Researcher: The target is a GNAT family acetyltransferase from Streptococcus, possibly a single domain of it.

Its sequence is: MTRNSIRNWVASYTNPNYYKWAICLKEDPEHVIGDISIVEMNESDSSCEIGYILGKNYWGRGMMTEALKAVLDFCFTQVGFQKARARYASLNPASGRVMEKAGMSYLKTITNGVERKDYVADLIYYQISREDR

The starting design is a 74-residue minibinder: MKINLKFQPEPLRKLDNKPKDTLEDREAYIKALEEFLKDHNGKEAELSESEIKLLKAYIKFLKKEVEEYKKENQ

This is the structural model for those sequences.
């Protein structure tokens, strides 16, 4: 296996649109309740950023933690990222508990990281390194 | 386990690398997904029947989230 073959393999896995999942109920596989995806990659430090959403009716049941743990495992064992980040808007603090339960630690806050016509919020980032697993 | 994670169709990569932080972002994404499904319900970039089914269910989920957001923020 040459160095060029390894770079081609990594480039194939750095496409954030390729790593997208629908979150479905186990009992009803066609019932979508959310999504989780890799929304950003940084090749220089082999890191990725994970974004997700879960329908409000499914909050508080451990479902998002289950999904996040599965994607983190995929990121570290199948793709080979060294670090994974996730973020949430400050108006949605329950997401921080999900990230903590998945083994992630607080990284940083970007004040007014989301500024839209009708919405302004801080972005809170959490991170986990492969070694921390 | 309470959930399954299902890969979405690989050809979505050109549509989906933008944050969906606002109502407008999500509405634009829904429109783009509907156009993607229309264009790829054809020949060379055919989606499988199961992929089409999943994408339709995903669009339905997104539309429901937008409608619930609008109701809560009237």
């Amino acid at each position: 296996m040459t160095r060029n073959s390894i770079r081609n393999w990594v480039a194939s896995y750095t496409n954030p649109n390729y790593y997208k999942w629908a979150i479905c109920l186990k009992e009803d596989p066609e019932h979508v309740i959310g999504d989780i995806s890799i929304v950003e990659m940084n090749e220089s430090d082999s890191s990725c950023e994970i974004g997700y959403i879960l329908g409000k009716n499914y909050w508080g049941r451990g479902m998002m933690t289950e999904a996040l743990k599965a994607v983190l495992d995929f990121c570290f064992t199948q793709v080979g990222f060294q670090k994974a980040r996730a973020r949430y808007a400050s108006l949605n603090p329950a997401s921080g508990r999900v990230m903590e339960k998945a083994g992630m630690s607080y990284l940083k806050t970007i004040t007014n990281g989301v500024e839209r016509k009708d919405y302004v919020a801080d972005l809170i980032y959490y991170q986990i390194s492969r070694e921390d697993r | 386990m309470k959930i399954n994670l299902k890969f979405q169709p690989e050809p979505l990569r050109k549509l989906d690398n933008k944050p969906k932080d606002t109502l407008e972002d999500r509405e634009a994404y829904i429109k783009a997904l509907e156009e993607f499904l229309k264009d790829h319900n054809g020949k060379e970039a055919e989606l499988s029947e199961s992929e089409i089914k999943l994408l339709k269910a995903y669009i339905k989920f997104l539309k429901k989230e937008v409608e619930e957001y609008k109701k809560e923020n009237q």

Where does it sit?

Modeller: Its first strand pairs with the target strand around Ala22 and Cys24, while its third helix lies across target Val32 to Asp35. All structures and binding effects here are computed, not measured.

Researcher: What happens with Lys2Ser, Ile3Val and Gln8Tyr in the binder?

Modeller: The modelled interaction gets weaker. Just before the strand, Ser2 hydrogen-bonds to target Glu66 but loses lysine's contacts with target Lys26, Arg61 and Met63. The shorter Val3 no longer reaches target Ala67, while Tyr8 adds target Ala22. The losses may outweigh that addition.

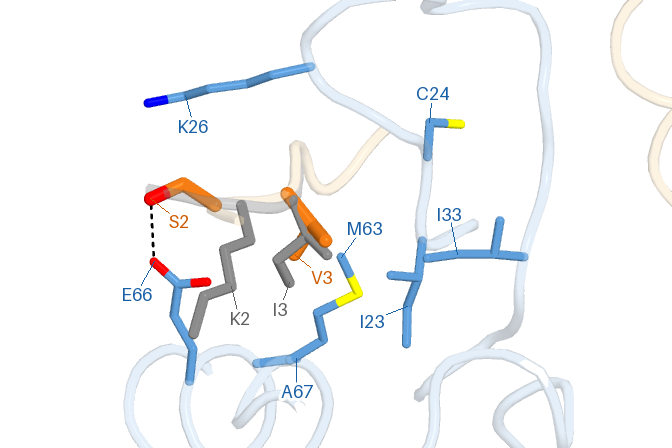
Ile3Val and Lys2Ser near target Ile23, Met63 and Glu66, with old side chains gray, new ones orange and target residues blue. Only one of the repeated predictions is pictured each time, with dashes for its possible hydrogen bonds; some don't hold up in repeat predictions, and the text doesn't count them.

Researcher: And Asn17Gly with Asp21Met, both in a loop?

Modeller: A large predicted loss, with no reliable placement of the binder. Methionine cannot reproduce Asp21's salt bridge to target Arg87, and glycine may loosen the loop.

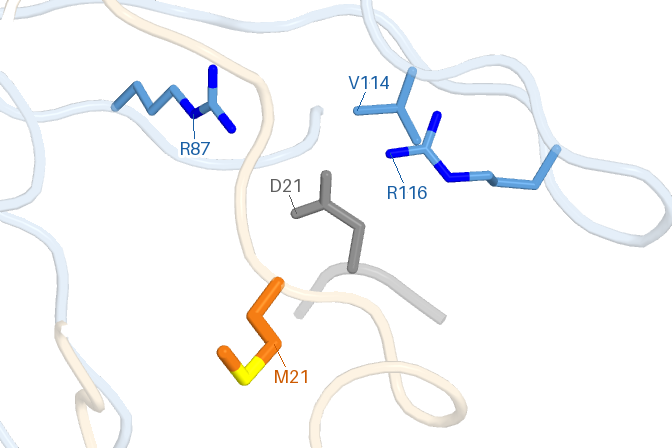
Asp21Met, overlaid on the earlier pose, near target Arg87, Val114 and Arg116.

Researcher: How about Leu5Tyr and Phe61Trp?

Modeller: The modelled interaction is much weaker, and its geometry uncertain. Strand residue Leu5 nestles against target Trp21, Ile23 and Ala67, while helix residue Phe61 covers target Val32 to Gly34. Bulkier rings may not fit these spots.

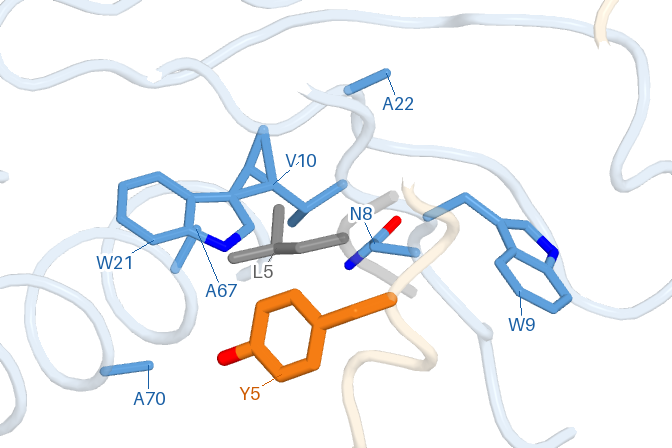
Leu5Tyr with target Trp21, Ala67 and Ala70.

Researcher: What do Leu12Ala, Asp21Leu and Tyr29Asn do?

Modeller: Predicted binding is essentially unchanged, so the start remains the running best. The binder shifts: Leu21 loses the bridge to target Arg87, but Asn29 meets target Trp9 and Leu5 reaches target Ile36, perhaps compensating. That bridge appears dispensable.

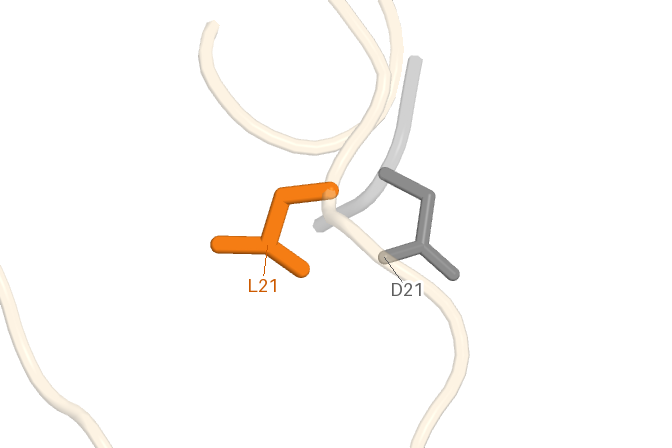
Asp21Leu, with the old binder overlaid on the new pose and no target residue close enough to draw.

Researcher: What about Leu5Val, Lys6Phe and Leu15Phe?

Modeller: They bring a large predicted loss and no settled binding mode. In the running best, Lys6 pairs with the backbone of target Ala22 and hydrogen-bonds to target Pro29. Replacing it while shortening Leu5 may unseat the strand, though Phe15 could also contribute.

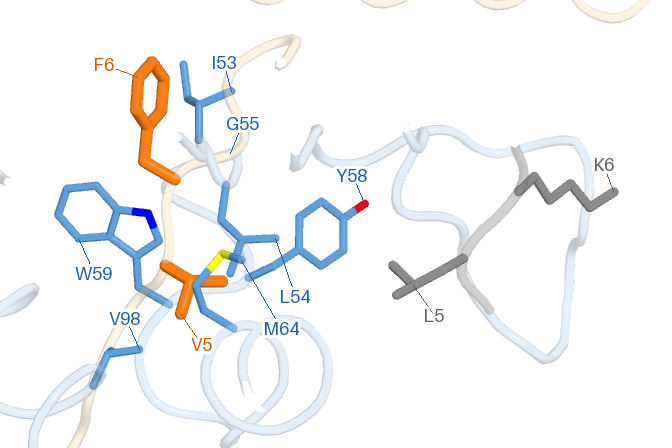
Leu5Val and Lys6Phe, overlaid on the earlier pose, with target Ile53, Leu54 and Trp59.

Researcher: And Glu10Arg with Leu12Asn, in the first helix?

Modeller: The modelled interaction weakens. Glu10 rests against target Tyr18, which arginine only grazes, and Asn12 finds no lasting partner. The binder also shifts, taking Phe7 off target Trp21, but the Leu12Ala mutant tolerates similar changes, so the cause is unclear.

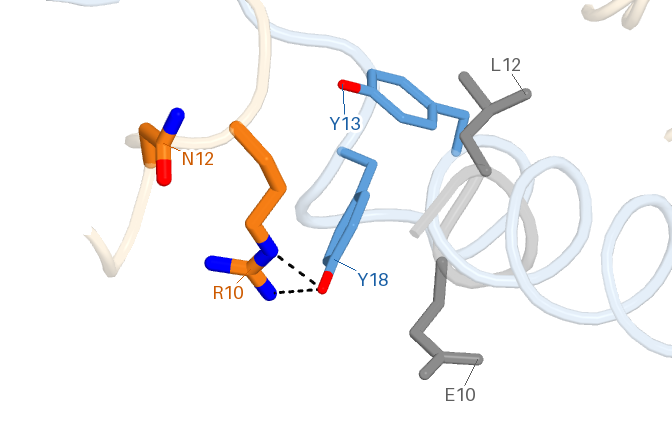
Glu10Arg and Leu12Asn near target Tyr13 and Tyr18, with the old binder overlaid on the new pose.

Researcher: How does a mutant with Glu24Phe, Leu54Phe and Phe61Gln fare?

Modeller: It shows a predicted loss and cannot be placed with confidence. Phenylalanine may crowd the spot where Leu54 meets target Ala22, while glutamine gives up Phe61's broad nonpolar face. Any relief from removing Glu24's charge near target Asp118 is apparently insufficient.

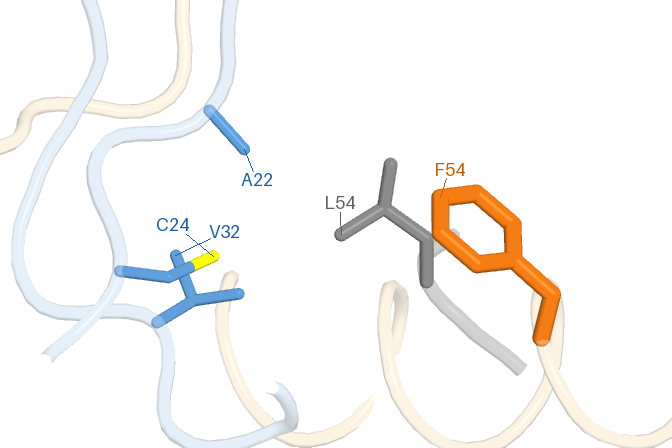
Leu54Phe, overlaid on the earlier pose, near target Ala22, Cys24 and Val32.

Researcher: What about Gln8Met, Glu35Lys and Glu65Gln?

Modeller: A predicted gain, making this the running best. At the strand's end, Met8 keeps the backbone bond to target Lys20 and the packing against target Trp21, and adds target Ala22. A flexible nonpolar chain plausibly suits that patch. Lys35 has no stable target contact and Gln65 only skims the surface, but their charge changes may matter too.

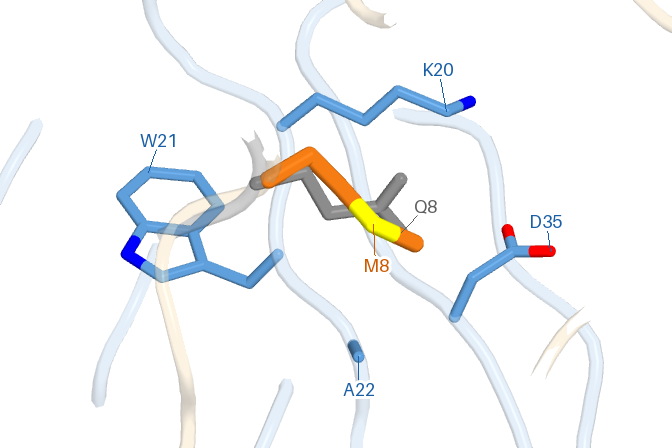
Gln8Met beside target Lys20, Trp21 and Ala22.

Researcher: On that background, what do Asn4Ser and Arg13Lys do?

Modeller: The modelled interaction gets stronger, and both substitutions carry forward. Ser4 keeps the backbone pairing with target Cys24 but stops leaning on target Lys26. Lys13 lies against target Tyr18, as arginine does. Binder Ile3 gains a backbone hydrogen bond to target Glu66, so a smaller neighbour may help the strand settle.

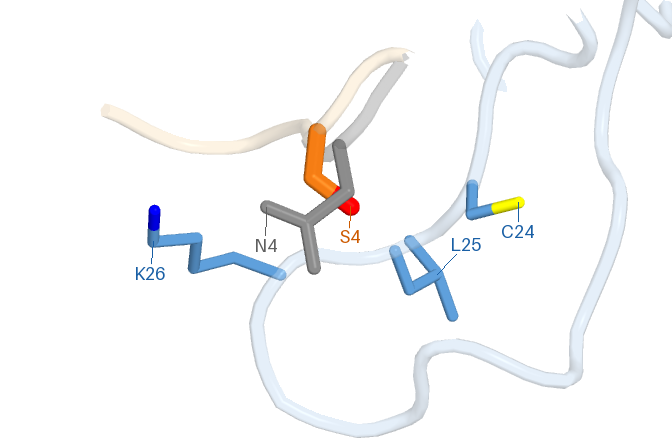
Asn4Ser beside target Cys24, Leu25 and Lys26.

Researcher: And Phe7Gln with Met8Val?

Modeller: That pair gives a predicted loss. Val8 retains methionine's partners, but Gln7 trades Phe7's packing against target Trp21 and Phe74 for glancing contacts. Binder Leu54 also leaves target Ala22. Thinner packing is the likely cost.

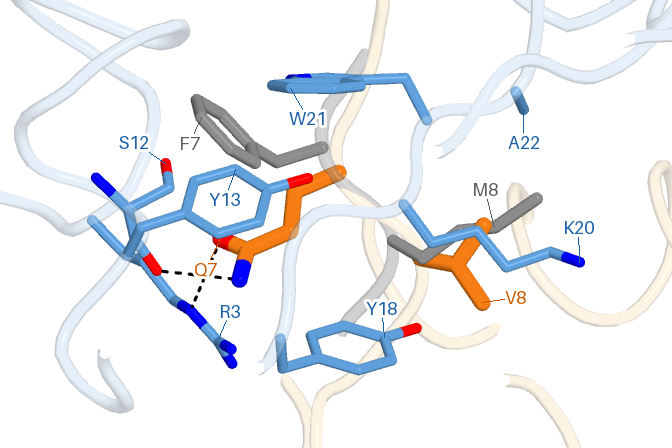
Met8Val and Phe7Gln near target Tyr18, Lys20, Trp21 and Ala22.

Researcher: How about Asp21Trp, Leu54Met and Tyr58Ser?

Modeller: The modelled interaction becomes far weaker, with no dependable pose. From the third helix, Tyr58 hydrogen-bonds to target Lys20 and Asp35, and serine is probably too short to do so. The other substitutions may disturb contacts with target Arg116 and Ala22.

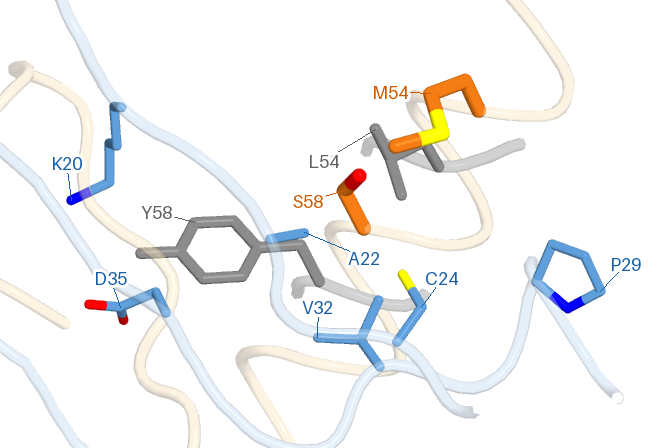
Leu54Met and Tyr58Ser, overlaid on the earlier pose, near target Lys20, Ala22 and Asp35.

Researcher: What happens with Met8Gln, Leu12Trp and Phe61His?

Modeller: The predicted loss is large, and the binder's position unresolved. Glutamine at position 8 is accommodated in the starting design, so suspicion falls more on tryptophan's bulk near target Tyr18 or histidine's polarity over target Val32 and Ile33.

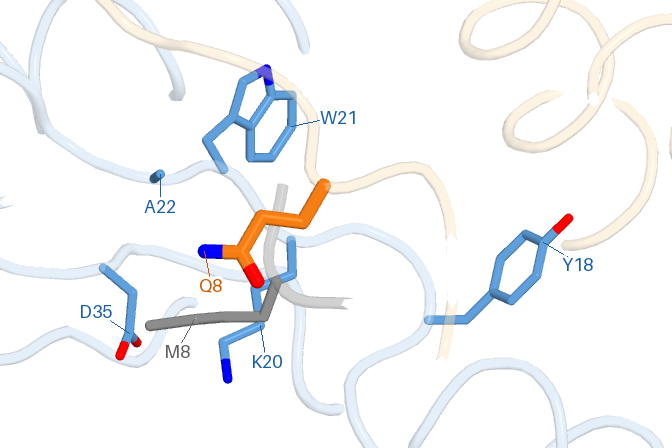
Met8Gln with target Lys20, Trp21 and Ala22.

Researcher: And Met8Glu, Thr22Trp and Phe61Thr?

Modeller: This mutant's modelled interaction is much weaker, without a trustworthy arrangement. Glutamate would bring charge against target Trp21 and Ala22, and threonine offers less surface than Phe61. Loop residue Thr22 only brushes target Arg116, leaving its role unclear.

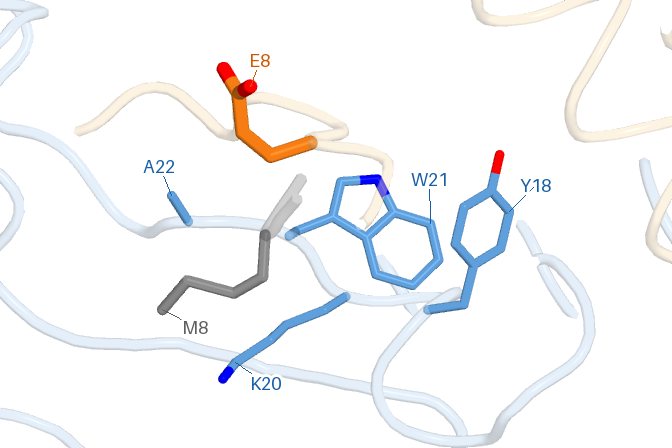
Met8Glu with target Tyr18, Lys20, Trp21 and Ala22.

Researcher: What do Lys2Asp and Ala57Leu do?

Modeller: Predicted binding holds about level, and neither is kept. Asp2 preserves the backbone pairing with target Lys26, but loses target Arg61 and Met63 and puts like charge near target Glu66. Leu57 touches target Glu30 instead of Val32. New contacts elsewhere, including binder Phe7 against target Tyr19, may offset the costs.

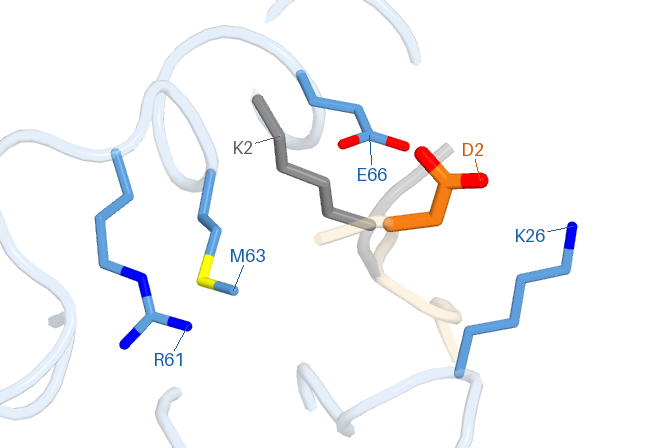
Lys2Asp near target Lys26, Arg61, Met63 and Glu66.

Researcher: How about Phe7Arg, Glu10Ala and Lys53Arg?

Modeller: Together they give a predicted gain and a new running best. Arg7 gives up target Phe74, but lies along target Tyr19 and Trp21 and hydrogen-bonds to the backbone of target Tyr18. Its longer chain may supply packing that glutamine cannot. Arg53 keeps the salt bridge to target Glu30, and position 10 stays peripheral. No mutant separates their contributions.

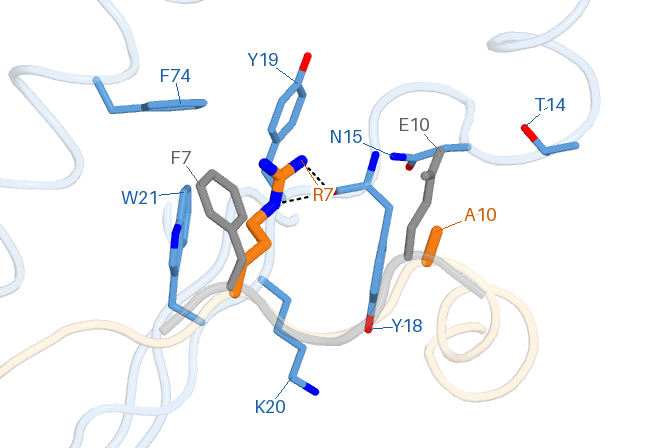
Phe7Arg and Glu10Ala near target Tyr18, Tyr19, Trp21 and Phe74.

Researcher: And Lys2Leu, Leu54Val and Phe61Gln?

Modeller: The modelled interaction weakens sharply, and no convincing pose emerges. Leucine removes a positive charge near target Glu66, valine may fall short of target Ala22, and glutamine again replaces the ring covering target Val32 to Gly34.

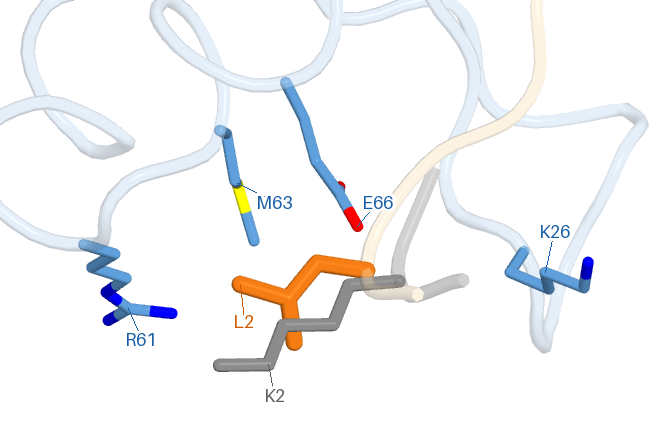
Lys2Leu with target Lys26, Arg61, Met63 and Glu66.

Researcher: Which design comes out best overall?

Modeller: The one carrying Asn4Ser, Phe7Arg, Gln8Met, Glu10Ala, Arg13Lys, Glu35Lys, Lys53Arg and Glu65Gln. It shows a large predicted gain over the start, with a confidently modelled interface.

Its sequence is: MKISLKRMPAPLKKLDNKPKDTLEDREAYIKALEKFLKDHNGKEAELSESEIRLLKAYIKFLKKQVEEYKKENQ

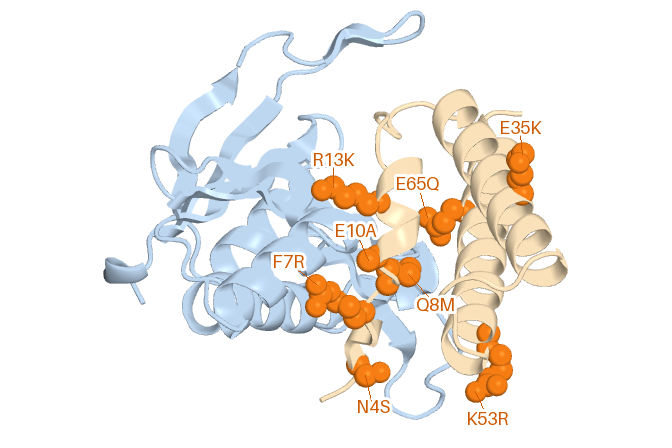
The whole final complex, with the target pale blue, the binder pale orange and side chains that differ from the start as orange spheres.

Researcher: What does this target want from a binder?

Modeller: The predictions favor a strand whose backbone pairs with target Lys20, Ala22, Cys24 and Lys26. Along that binder segment, they favor aliphatic Ile3 and Leu5, a small residue at 4, arginine's reach and hydrogen bonding at 7, and flexible, nonpolar methionine at 8.

On the binder's third helix, they favor a positive charge at 53 facing target Glu30, Leu54 against target Ala22, Tyr58 linking target Lys20 and Asp35, and Phe61 over target Val32 to Gly34.

They argue against resizing Leu5, shortening Tyr58 or replacing Leu54 or Phe61, since every mutant doing so shows a predicted loss. Because the substitutions come in groups, each single-position preference remains an inference.